# Replacements in a nanobody directed at a phage protein

A lysine in one of the target's loops marks the site studied here, where that loop and neighbouring helices present a mix of charged and hydrophobic side chains. The target was a phage protein, possibly a single domain of it, and the binder was a 113-residue nanobody. All structures and binding outcomes came from prediction, and none was measured.

Target sequence: MQLTIKNKDLNTLYRVLDKIKITNMRANRGRAKLLAKVVDKINEYAKDETDLIDMYAAKDKDDKFVIDEHKNIKLADPAKLDELNDLLNELADEEIVIKGGEYSKRFIDFLNFLEECEDEFTSSEIILIDNILEQFEESKKGE

Starting nanobody: QVQLQESGGGLVQPGGSLRLSCAASGTRLSLSAVGWYRQAPGKERELVASIYVDGDTEYAESVEGRFTISRDNVKNTLYLQMNSLKPEDTAMYYCRDNWRSSWGQGTQVTVSS

Predicted complex (target, then binder):
Amino acid sequence: MQLTIKNKDLNTLYRVLDKIKITNMRANRGRAKLLAKVVDKINEYAKDETDLIDMYAAKDKDDKFVIDEHKNIKLADPAKLDELNDLLNELADEEIVIKGGEYSKRFIDFLNFLEECEDEFTSSEIILIDNILEQFEESKKGE
Amino acid sequence: QVQLQESGGGLVQPGGSLRLSCAASGTRLSLSAVGWYRQAPGKERELVASIYVDGDTEYAESVEGRFTISRDNVKNTLYLQMNSLKPEDTAMYYCRDNWRSSWGQGTQVTVSS
Repeated sequence: MQLTIKNKDLNTLYRVLDKIKITNMRANRGRAKLLAKVVDKINEYAKDETDLIDMYAAKDKDDKFVIDEHKNIKLADPAKLDELNDLLNELADEEIVIKGGEYSKRFIDFLNFLEECEDEFTSSEIILIDNILEQFEESKKGE
Repeated sequence: QVQLQESGGGLVQPGGSLRLSCAASGTRLSLSAVGWYRQAPGKERELVASIYVDGDTEYAESVEGRFTISRDNVKNTLYLQMNSLKPEDTAMYYCRDNWRSSWGQGTQVTVSS
């Protein structure tokens, strides 16, 4: 079992996983493994963002980001702000894959619970959950 | 595209508390100067609190000691804890990513007896 998620949706997925009330231990073990992998992907995304900003940022003698008069990270070339923002937007839209691997059974146990979940969600959370459940349904059709 | 979504507003009695949240996508809040602003009817939008890349915070004089700004890097979420609320705090509250020049849609806070 695997899930394809955009980088920009990882934090929403974390919030969904963190707030769901689960008493079924099989589903909880699935949530725990999925949550751990989501945190790993969040950290990778944050590092990739930092690496992009590092390529454009002005740095002091200690290799730390210089802060401008507006309390923002100062660019070495201010004319390249739009270019950096475009790259950050592209990174946010990149799809990453969360693989269950040896834990795919536990992911399936959680996803079966999620189909019947009665918790309250925001609109953005529901859109993400619907996308995840559609991927789960498609995986069931795989032959 | 940067998206900022505020929540946690509502109706509260004077002396009460609220916690506002601003969930971000498309931007890393820990790498931006970010803050909360508010706008009461008929007034200009004003800064309430900021948190900066280095972790320093800044507050409007009218809210200092009562409000606390913070952020959660794992959730990529900005918070405003609002204690000892007064009728003068009634406003639409907005979060802003200063570096990306992006605003949320706002959440209404109403303080009335």

Numbering runs sequentially along each chain and follows no antibody scheme. Every replacement was in the nanobody. Each mutant was built from the running best and compared with it.

## L31I and D54K

In CDR1, L31 lay against target I53 and I73, while the nanobody's D54, in CDR2, had no lasting contact. The mutant carrying L31I and D54K was a better predicted binder and became the running best. I31 kept only the I53 contact, K54 reached target I67, and W99 in CDR3 gained a hydrogen bond to target N85. Lysine's longer reach may have helped, but the two effects were not separated.

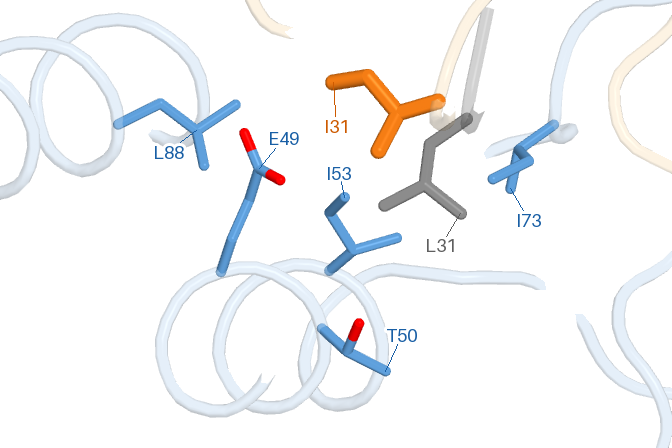
L31I is shown with target E49, T50, I53, I73 and L88, with the old side chain gray, the new one orange and target residues blue. Only one of the repeated predictions is pictured each time, with dashes for its possible hydrogen bonds; the text counts only contacts that most of the models share.

## N98Q and W99T

In CDR3, N98 grazed target H70 and N72. W99 rested on target N72, L81 and L84 and hydrogen-bonded to N85. Together, N98Q and W99T were predicted to weaken binding greatly. No reliable pose emerged. Threonine probably could not cover the leucines as the tryptophan ring had, though N98Q may also have contributed.

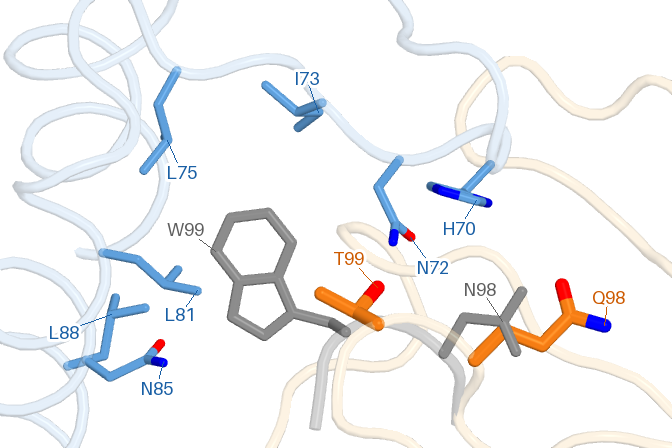
W99T and N98Q, laid onto the earlier design's pose, are shown near target H70, N72, L81 and N85.

## R28Q and K54I

R28 in CDR1 touched target A46 and formed a salt bridge with E49, and K54 leaned on target I67. Introducing R28Q and K54I gave a much poorer predicted binder. Q28 met target Y45 and E49 without the salt bridge, and I54 found no stable partner. Losing positive charge beside an acidic surface was a plausible cost, though neither replacement was tested alone.

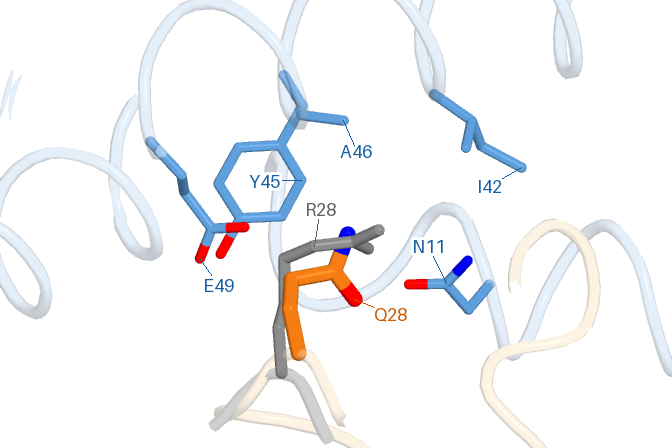
R28Q is shown with target Y45, A46 and E49.

## S32Y

S32 in CDR1 only brushed target N72. S32Y was predicted to strengthen binding and was carried forward. The pose shifted, with Y32 hydrogen-bonding to target E49 and lying against I53 and L88. The nanobody's Y52 also gained target I67. The ring probably covered hydrophobic surface that serine had left open.

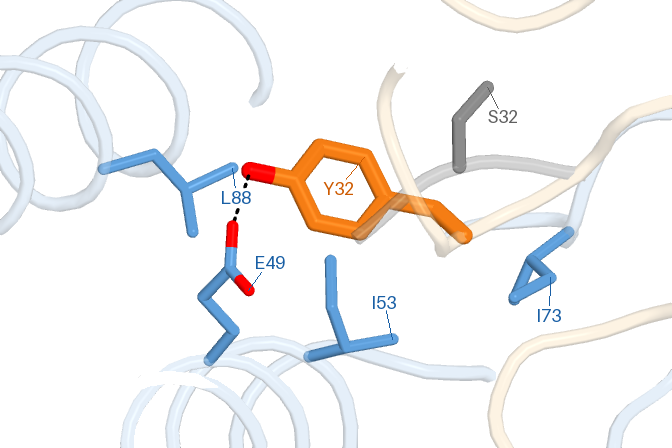
S32Y is shown with target E49, I53, I73 and L88, with the old binder laid onto the new pose.

## Y52K

Y52 in CDR2 now bridged target I67 and K71. With Y52K, the nanobody was a far poorer predicted binder. K52 held no consistent contact, and Y32 lost its packing against target E49 and L88. The replacement removed a broad ring and put a positive charge near target K71, and both were likely unfavorable.

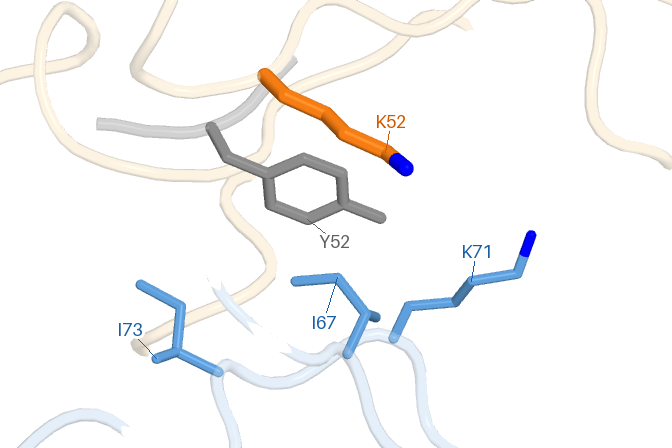
Y52K is shown with target I67, K71 and I73.

## Y32S and Y52V

Y32S and Y52V replaced two tyrosines, the first touching target E49, I53 and L88 and the second target I67 and K71. The pair was predicted to weaken binding. S32 made no lasting contact, and V52 kept only K71. Because Y32S undid an earlier gain, the valine's own effect remained uncertain.

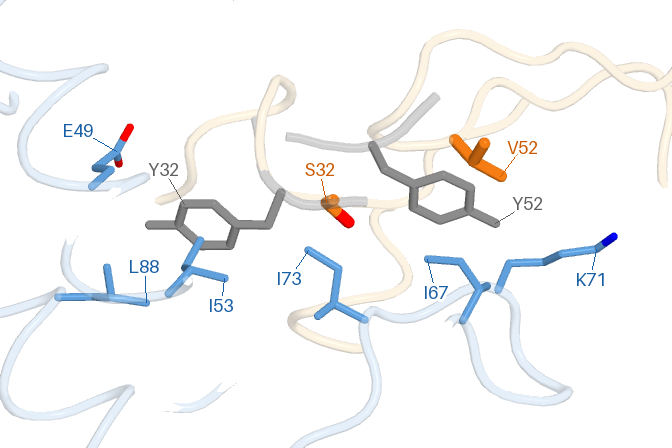
Y32S and Y52V are shown with target E49, I53, I67 and K71.

## Y52F and N98Y

Y52 spanned target I67 and K71. N98 by now lay against target K71, hydrogen-bonded to its backbone and made a backbone hydrogen bond with target N72. Combining Y52F with N98Y produced a much poorer predicted binder. F52 retained only I67, and Y98 touched K71 without either hydrogen bond. The lost bonds offered one explanation, and the missing hydroxyl at 52 another.

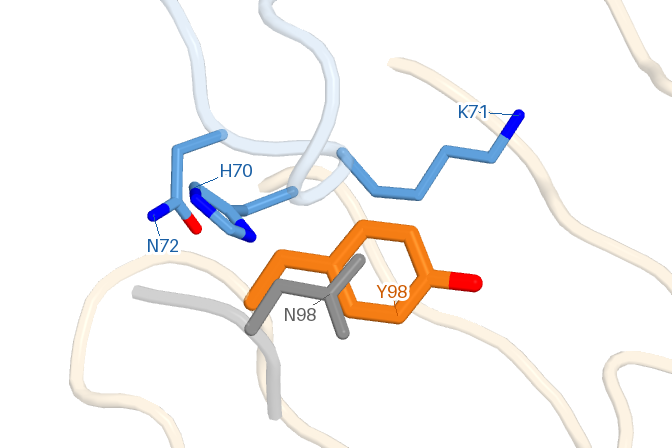
N98Y is shown with target H70, K71 and N72.

## S30G and Y32P

S30 in CDR1 had no regular partner, whereas Y32 engaged target E49, I53 and L88. S30G with Y32P was predicted to strengthen binding, and this mutant became the running best. G30 likewise made no steady contact. P32 gave up the E49 hydrogen bond and sat against target I53 and I73, while W99 gained target L75. Proline may have suited the isoleucine pair and stiffened CDR1, with glycine perhaps accommodating the bend.

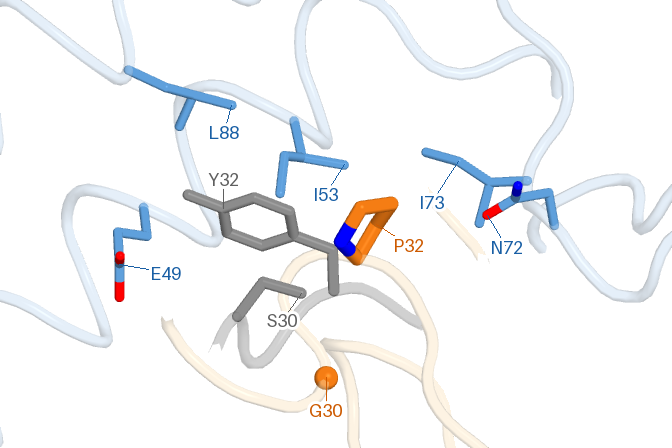
Y32P and S30G are shown near target E49, I53, I73 and L88.

## A33P and D56L

A33 in CDR1 made glancing contact with target K71 and N72, as D56 in CDR2 did with target K64. The mutant with A33P and D56L was a far poorer predicted binder. P33 only skimmed the target loop, L56 found no partner, and P32 lost both isoleucines. A second consecutive proline may have distorted CDR1.

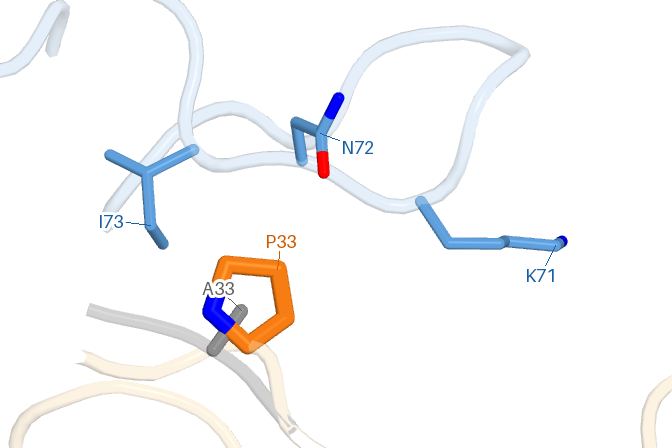
A33P is shown with target K71, N72 and I73.

## P32Y and N98H

P32 sat on target I53 and I73, and N98 hydrogen-bonded to target K71 and N72. P32Y with N98H was predicted to weaken binding sharply. Y32 kept only I53, and H98 touched K71 without the hydrogen bonds. The nanobody's R96 also lost its bond to the backbone of target H70. Either replacement could have loosened the hold on the loop.

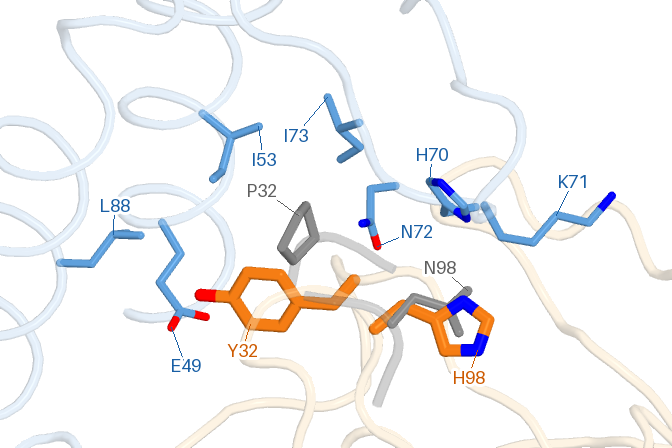
N98H and P32Y are shown with target I53, H70, K71, N72 and I73.

## Y52W and N98D

Y52 contacted target I67 and K71, and N98 was hydrogen-bonded to the same loop. Y52W and N98D together made a much poorer predicted binder. W52 exchanged K71 for target I73, while D98 scarcely reached K71 and N72. Aspartate lacks the side-chain amide that can donate a hydrogen bond to a backbone carbonyl, a likely cost, although the bulkier tryptophan could have shared responsibility.

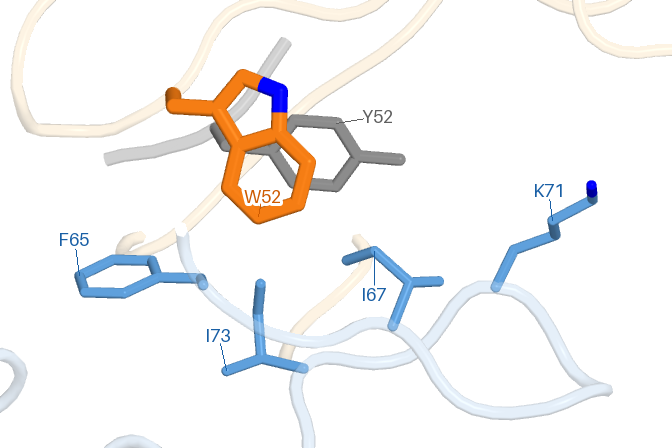
Y52W is shown with target F65, I67, K71 and I73.

## A33P

A33, lightly touching target K71 and N72, was next replaced alone. A33P was predicted to weaken binding substantially. P33 settled against target N72 and I73, but P32 again lost I53 and I73, and Y52 lost target K71. Proline here seemed to displace its neighbour, and it could account for the earlier loss without D56L.

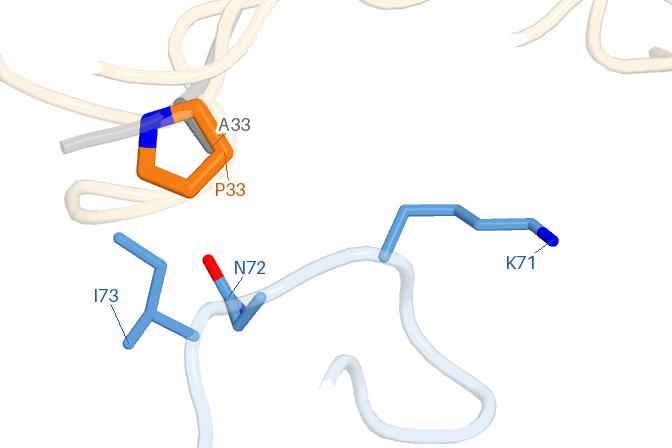
A33P is shown beside target K71, N72 and I73.

## P32Y

P32Y alone replaced the proline resting on target I53 and I73. The result was a far poorer predicted binder. Y32 reached I53 and L88 but did not recover its earlier hydrogen bond to target E49, and the contacts of Y52 with target K71 and R96 with target H70 disappeared. With G30 present, proline was therefore clearly preferred, perhaps for the loop shape it imposed. This also left the effect of N98H unresolved.

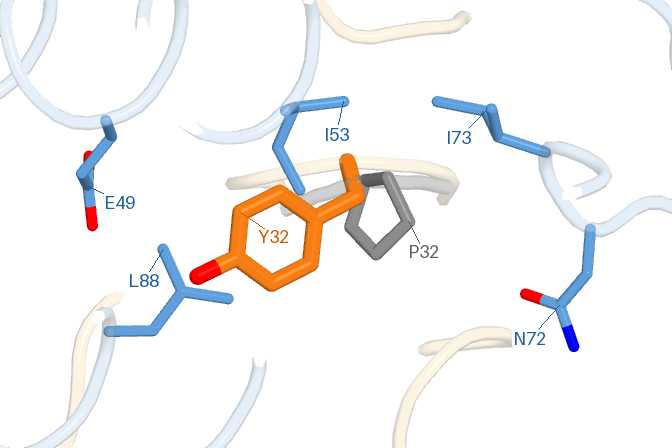
P32Y is shown with target E49, I53, I73 and L88.

## I31S and P32H

I31 lay against target E49, next to P32 on target I53 and I73. I31S with P32H was predicted to weaken binding greatly. S31 gained a hydrogen bond to E49, but H32 had no stable contact, and Y52 lost target I67. The new polar bond apparently could not offset the lost hydrophobic packing.

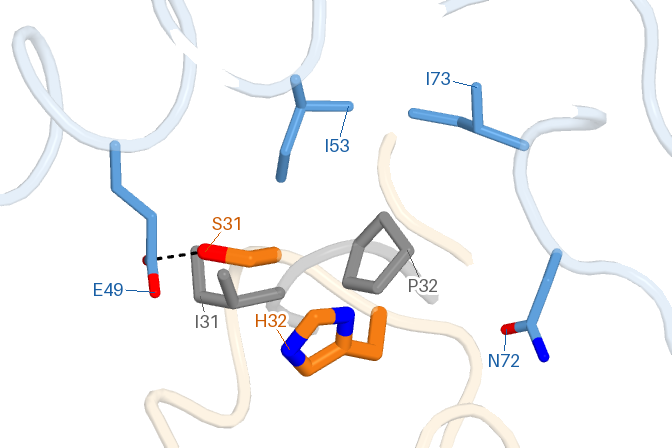
I31S and P32H are shown with target E49, I53, N72 and I73.

## I31H and K54D

I31 touched target E49, while K54 now rested on target F65 and formed a salt bridge with target D54. The mutant with I31H and K54D was a poorer predicted binder. H31 hydrogen-bonded to E49 and reached target I53, and the nanobody's D56 paired with target K64. The new aspartate kept F65 but lost the salt bridge. Placing one acid near another probably outweighed the gains, though the two replacements were not separated.

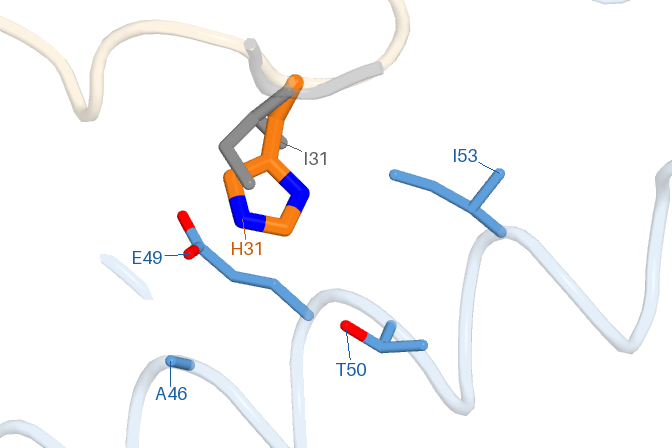
I31H is shown with target A46, E49, T50 and I53.

## The final design and what the target wants

The best design overall differed from the start by S30G, L31I, S32P and D54K. It was a far better predicted binder than the starting nanobody, with a confidently modelled interface.

Final nanobody: QVQLQESGGGLVQPGGSLRLSCAASGTRLGIPAVGWYRQAPGKERELVASIYVKGDTEYAESVEGRFTISRDNVKNTLYLQMNSLKPEDTAMYYCRDNWRSSWGQGTQVTVSS

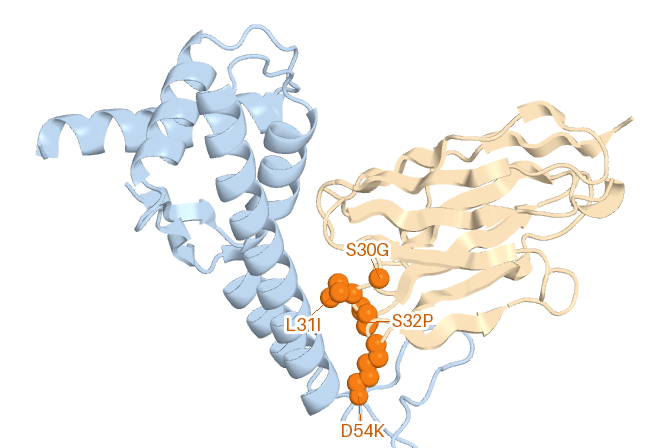
The whole final complex is shown with the target pale blue, the binder pale orange and side chains that differ from the start as orange spheres.

The predictions favored compact hydrophobic packing on target I53 and I73, supplied by P32 in a loop with G30, I31 and A33. They favored a tyrosine at 52 across target I67 and K71. They also appeared to favor a small amide at 98 for hydrogen bonds to the target loop, a large aromatic at 99 over target L75, L81 and L84, and positive side chains at 28 and 54 facing target E49 and D54. These last preferences rested on paired replacements and were less certain.

Several unvaried nanobody residues completed the modelled interface. L47 and E58 met target K71, V53 touched target T50, I53 and F65, and R96 bonded to target H70. Framework residues 73 to 76 lay against the helical patch of target N11, Y14, V39 and I42.

The clearest things to avoid were lysine at 52, proline at 33 and, with G30 present, tyrosine at 32. Added hydrogen bonds from position 31 to target E49 did not rescue mutants that also gave up hydrophobic packing or a salt bridge.